Swapping residues in an antibody against a PqqD family chaperone

The starting design is an antibody Fv modelled against a PqqD family peptide chaperone of the HPr-rel-A system from Rhodoferax. It sits mainly across a helical face, with its heavy chain reaching over to neighboring strands. Nothing here is measured in a lab: structures and outcomes alike are computed.

Target: MNSSAYKINPATSLHWASWDDEYVVFDEGSGQTHQMDSVRAFILNILGEKSYSFDNLATELASTSSLAHGDQLNTLIEKILNELCTHGLVEAFNE

Starting design: VH: QVQLVETGGGLVQPGGSLRLSCEASEITISKNHMTWVRQAPGKGLEWVSLIMTLGFTGLSDSLKGRFTVSRDNSKNTMNLEMNSLRAGDTAVYYCARLLSLATYAMDVWGQGTTVTVSS VL: AIQLTQSPSSLSASVGDRVTITCQATHDVEDWLNWYQQKPGKAPKLLIYDATKLHTGVPSRFSGSGFGTTFTFTISSLQPEDIATYFCHQGRIMGSIFGPGTKVEIK

The predicted pose of the binder on its target:
Amino acid sequence: MNSSAYKINPATSLHWASWDDEYVVFDEGSGQTHQMDSVRAFILNILGEKSYSFDNLATELASTSSLAHGDQLNTLIEKILNELCTHGLVEAFNE
Amino acid sequence: QVQLVETGGGLVQPGGSLRLSCEASEITISKNHMTWVRQAPGKGLEWVSLIMTLGFTGLSDSLKGRFTVSRDNSKNTMNLEMNSLRAGDTAVYYCARLLSLATYAMDVWGQGTTVTVSS
Amino acid sequence: AIQLTQSPSSLSASVGDRVTITCQATHDVEDWLNWYQQKPGKAPKLLIYDATKLHTGVPSRFSGSGFGTTFTFTISSLQPEDIATYFCHQGRIMGSIFGPGTKVEIK
């Protein structure tokens, strides 16, 4: 993976609802609704506040203690970021 | 004017429990990222916990299993439940608002409440 | 885990002097570094966020610089009311950490 940074797609306008371990976000920009787990919701929520390099994002997630550390965590983060980019919620860019 | 007021401090024996509350005026607790920070006598500042607007929480590793952060939106309060207290938990406890996740800075602080753990 | 050090641990300076405090991080924190002032018996007060940005209402004699692992906090002309302990703070959502502080006094 290149040394990309990630940010929320600026065309989005997100509104959240949650219960138990389920999260739903409505994007006014696309008119779409997305359902996701707590890990995906956390990543998307913090990217809504500022951009992160992959390494800085991994650091924040490693501190939650609910995720596997090391290469397994990195693989999971890459998968999630690719999914969020594919759905048009997140953009990768070079710093 | 925005104010945060901590209550619930006091003297407690080792192994005891205490509940701190942070009450806010002119801001809504559930719409802000809120933190607890403590300071032992004559020592520096130590981050304790965070509760985010979506309800995600963080807690200092050394305090896991003993402390729990929560909020009560009907009372506009953030709470810190402290169990199995030790002498090392003696400190002034501050609540603070995070300016934003973009800055991570704590721009509004309460005046603190003192917890003393002593036999 | 990230650790912060500050130098000096204390200093004395005259009114009007330029005062400089350095904060060192063990890992690259980009510009995620804040500075606080704490007077005895009072809560901390935010001065500088994101390494260089002055918080609203803070006098312009305070400034910050740096990126990565080394950060500098400066008081361009020390005033009597600037007697305090100054803390750097690594801004992170989970597991935030403060530097040990620098006491500033007037001689």

H: and L: mark the antibody's heavy and light chains, while unprefixed residues belong to the target. Numbering is sequential along each chain.

In CDR-H2, H:M52 rests on F42, H:L54 lies against W16 and N45, and H:F56 meets Y23, S38, A41 and F42. CDR-H3 runs past I46, E49, K50 and Y52. In CDR-L1, L:W32 covers K50, Y52 and N56, and in CDR-L3 the backbones of L:I93 and L:M94 hydrogen-bond to E60. Each mutant is built on, and compared with, the best design so far, called the working design.

With H:N32Y in place, the binder is predicted to outbind the starting design. Neither side chain at this CDR-H1 position keeps steady contact with the target. Elsewhere, L:R92 gains a hydrogen bond to S63 and L:I93 leaves I46, so the benefit may be indirect. This mutant becomes the working design.

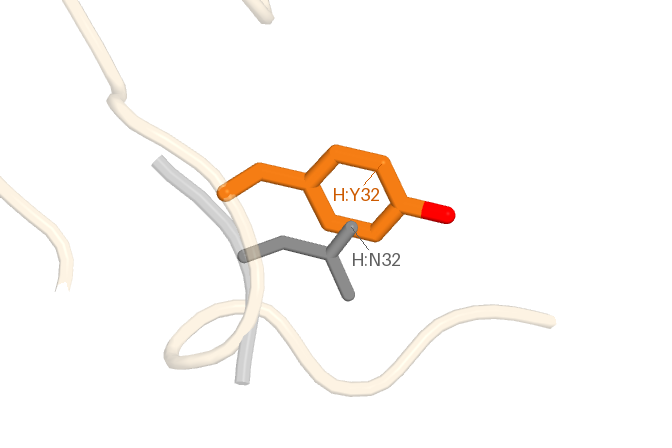
H:N32Y, with the old side chain gray and the new one orange; target residues, blue in these close-ups, are too distant to appear here. The close-ups each come from a single predicted structure, whose polar contacts are dashed; the text counts only contacts that most of the models share.

Introduce L:W32E and L:R92H together and you get a large decline in predicted binding. Glutamate forms a salt bridge with K50 but gives up tryptophan's packing on K50, Y52 and N56. Histidine trades the hydrogen bond to S63 for one to E60, and H:Y104 loses its bond to Y52. The new polar contacts seem poor compensation, though either swap could be responsible.

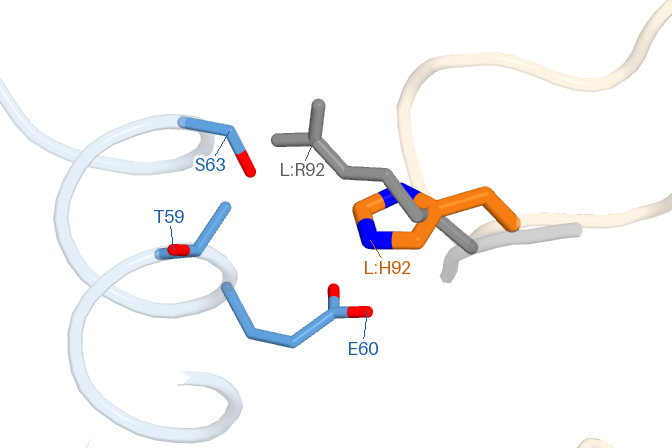
L:R92H with target residues T59, E60 and S63.

Relative to the working design, the mutant carrying H:L59V and L:I93F is predicted to bind worse. H:L59, in CDR-H2, only grazes S63, and valine makes no steady contact. Phenylalanine settles against T59, and that position's backbone bond to E60 disappears. The bulky ring may displace CDR-L3, but its effect is not isolated.

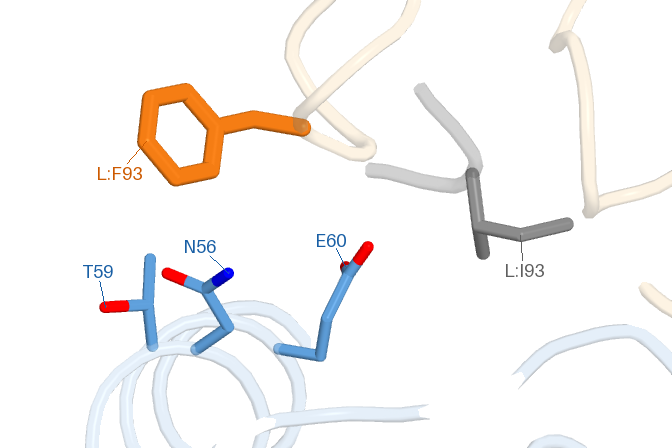
L:I93F with N56, T59 and E60, the old binder laid onto the new pose.

From what the model says, pairing H:L59F with H:Y104F likely diminishes binding. The first swap loses the faint touch on S63. The second removes a hydroxyl from CDR-H3, keeping the ring on K50 but losing both packing and a hydrogen bond with Y52. L:R92 also lets go of S63. The hydroxyl may matter, though the swaps cannot be separated.

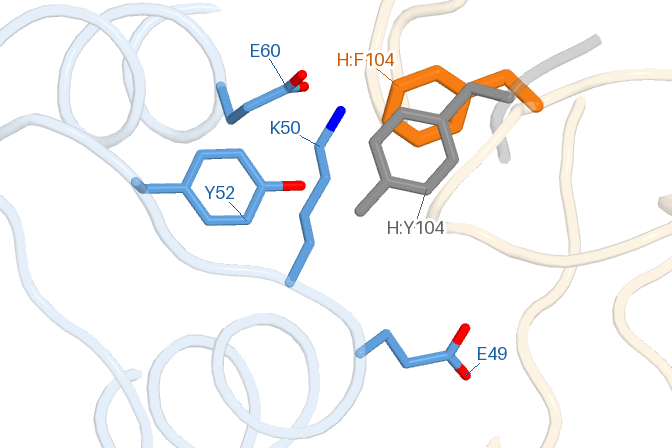
H:Y104F with E49, K50, Y52 and E60.

With H:L101A in place, the binder appears to match the working design in predicted binding. Alanine rests against E49 just as leucine does, suggesting that this CDR-H3 position gains little from a longer side chain. The working design keeps its leucine.

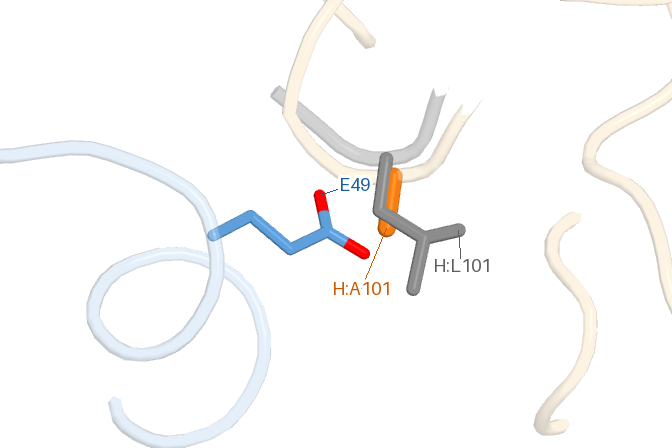
H:L101A with E49.

Introduce L:E30K and the model predicts a decline in binding. The original CDR-L1 glutamate hydrogen-bonds to N56 but sits near the like-charged E95. Lysine turns that repulsion into a salt bridge and loses the bond to N56. Exposed salt bridges often contribute little because water competes for both charges, which may explain the poor trade.

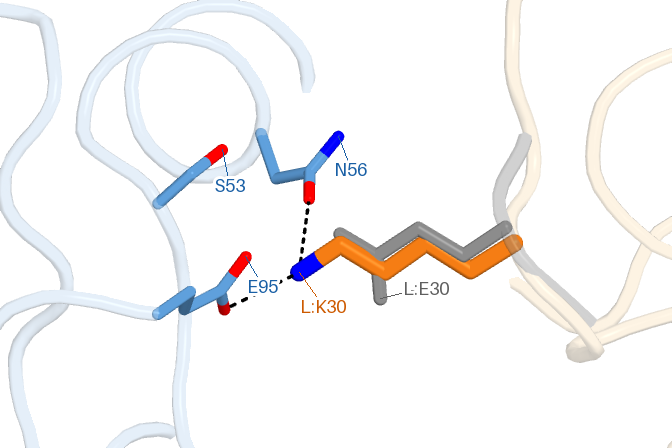
L:E30K with S53, N56 and E95.

Relative to the working design, H:L54Y is expected to bind far worse. Leucine fits against W16 and N45, where a strand meets a helix. With tyrosine, the model cannot place the antibody reliably, so there are no new contacts to interpret. A longer, rigid ring may simply not fit.

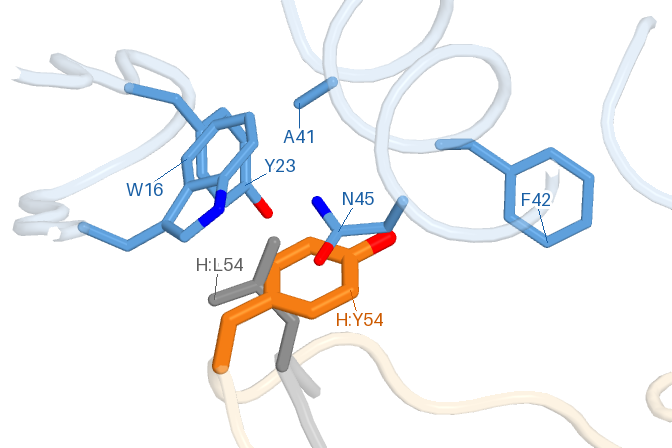
H:L54Y with W16, Y23, A41, F42 and N45.

According to the model, H:F56A likely diminishes binding sharply. Phenylalanine spreads over Y23, S38, A41 and F42, while the alanine mutant has no dependable binding position. A methyl group would leave this largely hydrophobic patch uncovered, suggesting that the ring is an anchor.

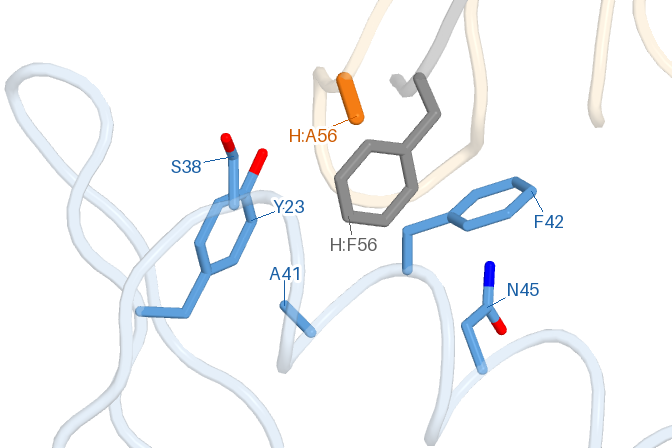
H:F56A with Y23, S38, A41, F42 and N45.

With L:W32Y in place, the binder is predicted to underperform the working design. Tyrosine packs against K50 and adds a hydrogen bond to it, but no longer reaches Y52 or N56. The breadth of tryptophan's fused rings seems to count for more than aromatic character alone.

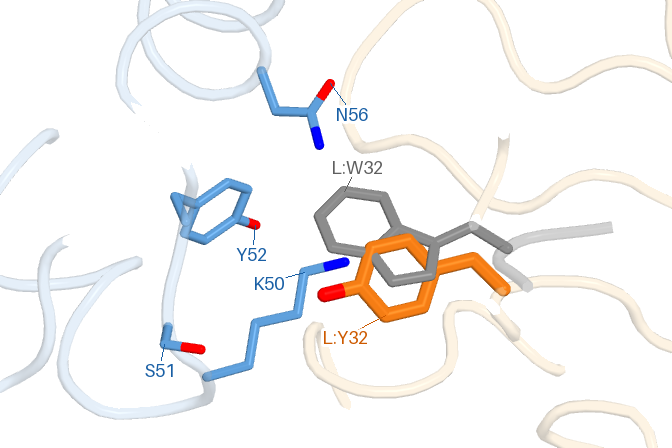
L:W32Y with K50, S51, Y52 and N56.

Introduce H:Y104G and H:A105G and predicted binding declines. The tyrosine's packing on K50 and Y52 goes, along with its hydrogen bond to Y52, while the neighboring position has no steady contact before or after. Adjacent glycines could also loosen CDR-H3, so lost contact and added flexibility are both plausible causes.

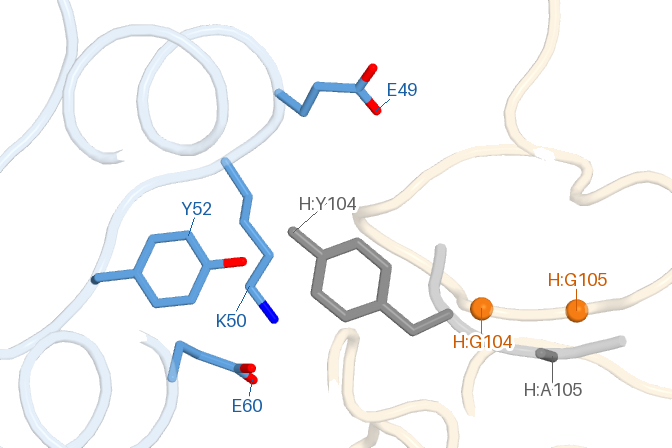
H:Y104G and H:A105G with E49, K50, Y52 and E60.

Relative to the working design, L:R92N probably binds far worse, by the model's estimate. Arginine hydrogen-bonds to S63, whereas asparagine leaves the complex without a trustworthy arrangement. Arginine's reach and positive charge may suit a helix bearing the acidic E60. That would also fit the earlier histidine mutant, although it carried a second swap.

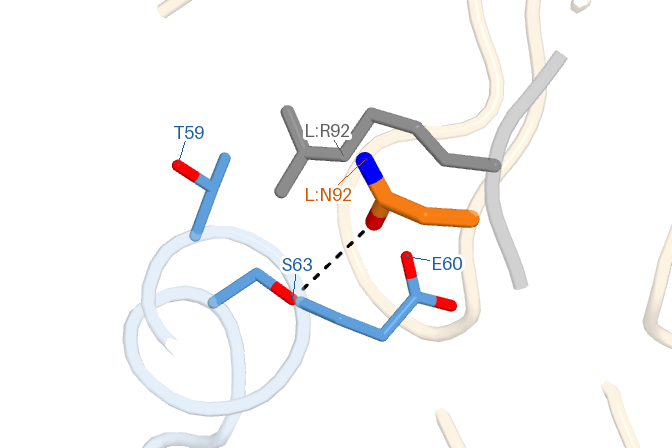
L:R92N with T59, E60 and S63.

From what the model says, H:F56S likely weakens binding greatly. The ring that covers Y23, S38, A41 and F42 is gone, and again no convincing docking emerges. Serine's hydroxyl offers no rescue over alanine, supporting the idea that this patch needs a broad nonpolar partner.

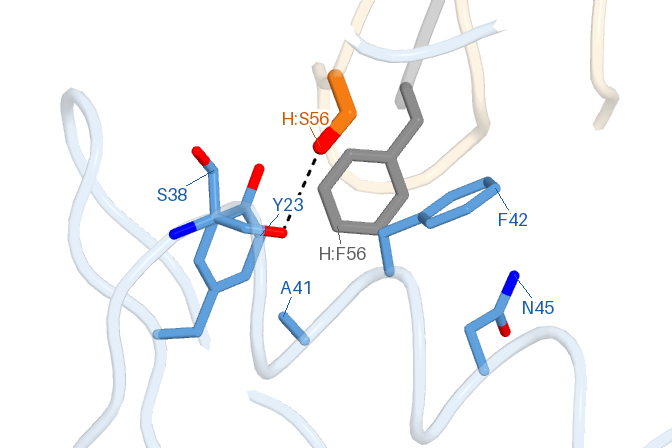
H:F56S with Y23, S38, A41, F42 and N45.

With H:L59T and L:I93F in place, predicted binding falls far short of the working design's. Threonine brushes S63 much as leucine does. Phenylalanine now leans on N56, the backbone bond to E60 is again lost, and H:Y104 again gives up its bond to Y52. The repetition casts suspicion on the ring, but both mutants containing it also replace H:L59.

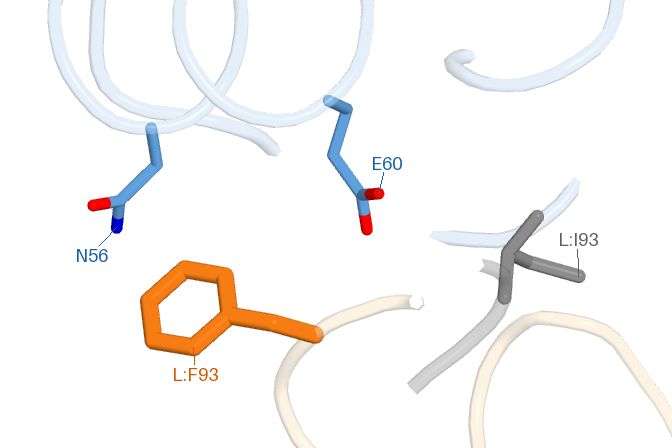
L:I93F with N56 and E60, the old binder laid onto the new pose.

Introduce L:W32T and you get a decline in computed binding. Threonine only skims K50 and leaves Y52 and N56 behind. H:Y104 also slips off K50, and L:R92 loses S63. A short side chain apparently cannot span the surface that tryptophan covers.

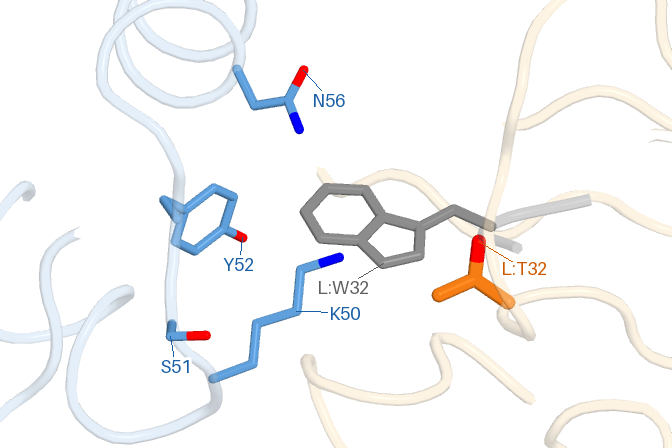
L:W32T with K50, S51, Y52 and N56.

Relative to the working design, the mutant with H:T57V and L:I93P is predicted to bind better. In CDR-H2, valine drops threonine's marginal contact with S65. Proline has no backbone NH to donate, and the bond to E60 gives way to packing against I46, Y52 and E60. L:R92 gains a salt bridge with E60, and the framework residue H:K64 bonds to the backbone of S63, while CDR-H3 sheds some contacts, including H:Y104's bond to Y52. Proline may hold CDR-L3 in a snug shape, but neither swap is tested alone. Both enter the working design.

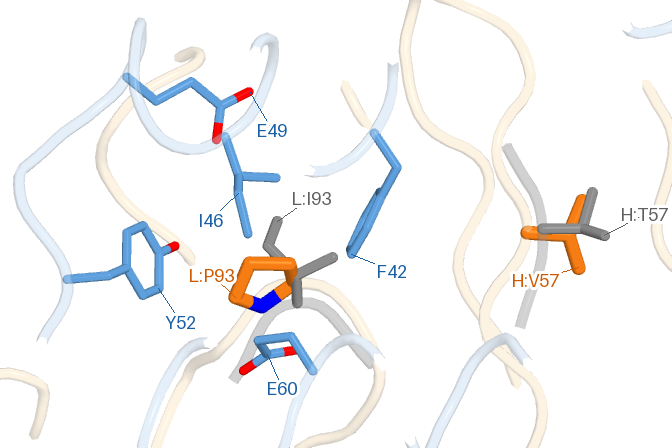
L:I93P and H:T57V with F42, I46, E49, Y52 and E60.

In the model, H:V57I with L:P93R likely diminishes binding severely. H:V57 has no steady contact to lose, whereas L:P93 nestles among I46, Y52 and E60, and the mutant cannot be placed with confidence. A long, charged arginine may be awkward in that compact space, though the isoleucine could also contribute.

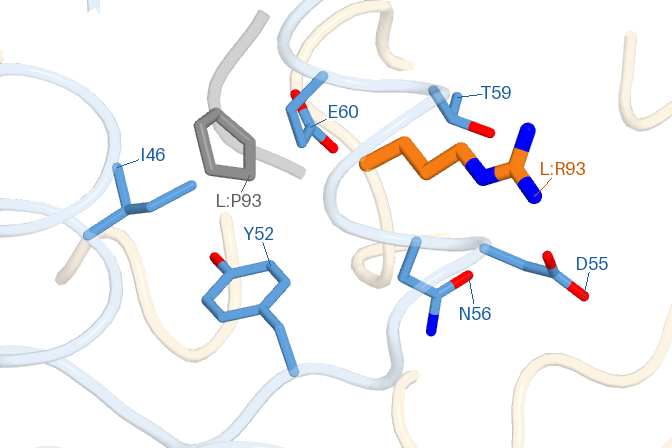
L:P93R with I46, Y52, D55, N56, T59 and E60, the mutant laid onto the earlier design's pose.

With L:P93I and L:M94F in place, the binder is expected to underperform the working design by a wide margin. The restored isoleucine keeps I46 and E60 but misses Y52. Methionine lies along F42, E60, S63 and T64, with a backbone bond to E60, while phenylalanine retains only F42 and T64. A flexible chain may follow this surface better than a ring, but the loss of proline clouds the comparison.

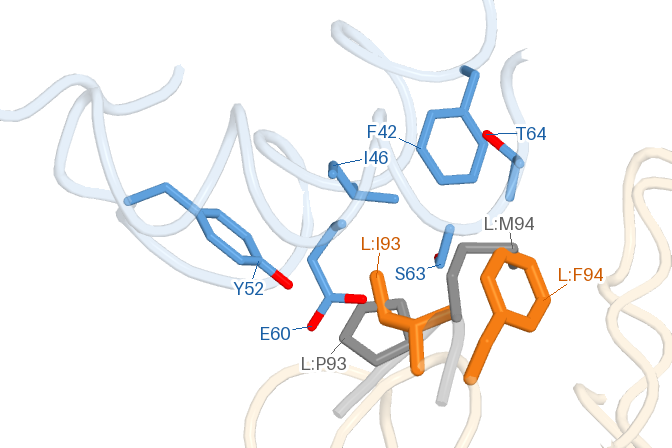
L:M94F and L:P93I with F42, I46, Y52, E60, S63 and T64.

Introduce L:W32R and the prediction is a decline in binding. Arginine packs against K50 but brings its positive charge close to the lysine's, and contact with Y52 and N56 is lost. Every replacement tried here loses that same coverage, so it is a likelier common cause than charge.

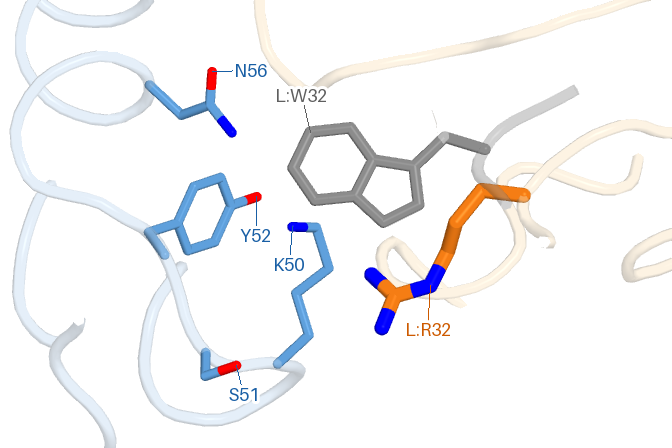
L:W32R with K50, S51, Y52 and N56.

The best design overall carries H:N32Y, H:T57V and L:I93P. It is predicted to bind far better than the starting design, and its interface is modelled with confidence.

Final design: VH: QVQLVETGGGLVQPGGSLRLSCEASEITISKYHMTWVRQAPGKGLEWVSLIMTLGFVGLSDSLKGRFTVSRDNSKNTMNLEMNSLRAGDTAVYYCARLLSLATYAMDVWGQGTTVTVSS VL: AIQLTQSPSSLSASVGDRVTITCQATHDVEDWLNWYQQKPGKAPKLLIYDATKLHTGVPSRFSGSGFGTTFTFTISSLQPEDIATYFCHQGRPMGSIFGPGTKVEIK

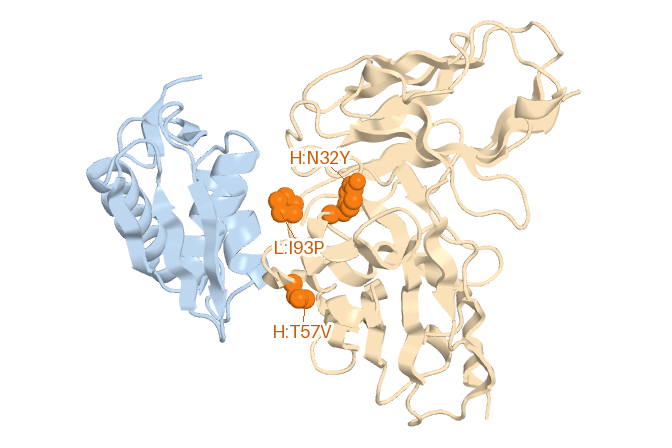
The final complex, with the target pale blue, the binder pale orange and side chains that differ from the start as orange spheres.

The predictions favor broad, well-fitted packing on this target. They call for a large nonpolar ring at H:F56 over Y23, S38, A41 and F42, leucine at H:L54 against W16 and N45, and tryptophan at L:W32 across K50, Y52 and N56. Along the helix bearing E60, they favor a long, positive side chain at L:R92 and, judging only from paired swaps, compact L:P93 and flexible L:M94. In the final model, H:M52 also rests on F42, and H:H33 and H:Y104 hydrogen-bond to E49. H:L101 tolerates trimming, while H:Y32 seems to help without touching the target.

The predictions argue against shrinking H:F56, L:W32 or L:R92, putting a tyrosine ring at H:L54 and, less certainly, crowding CDR-L3 or stripping H:Y104. They also discourage trading existing contacts for a salt bridge to K50 or E95.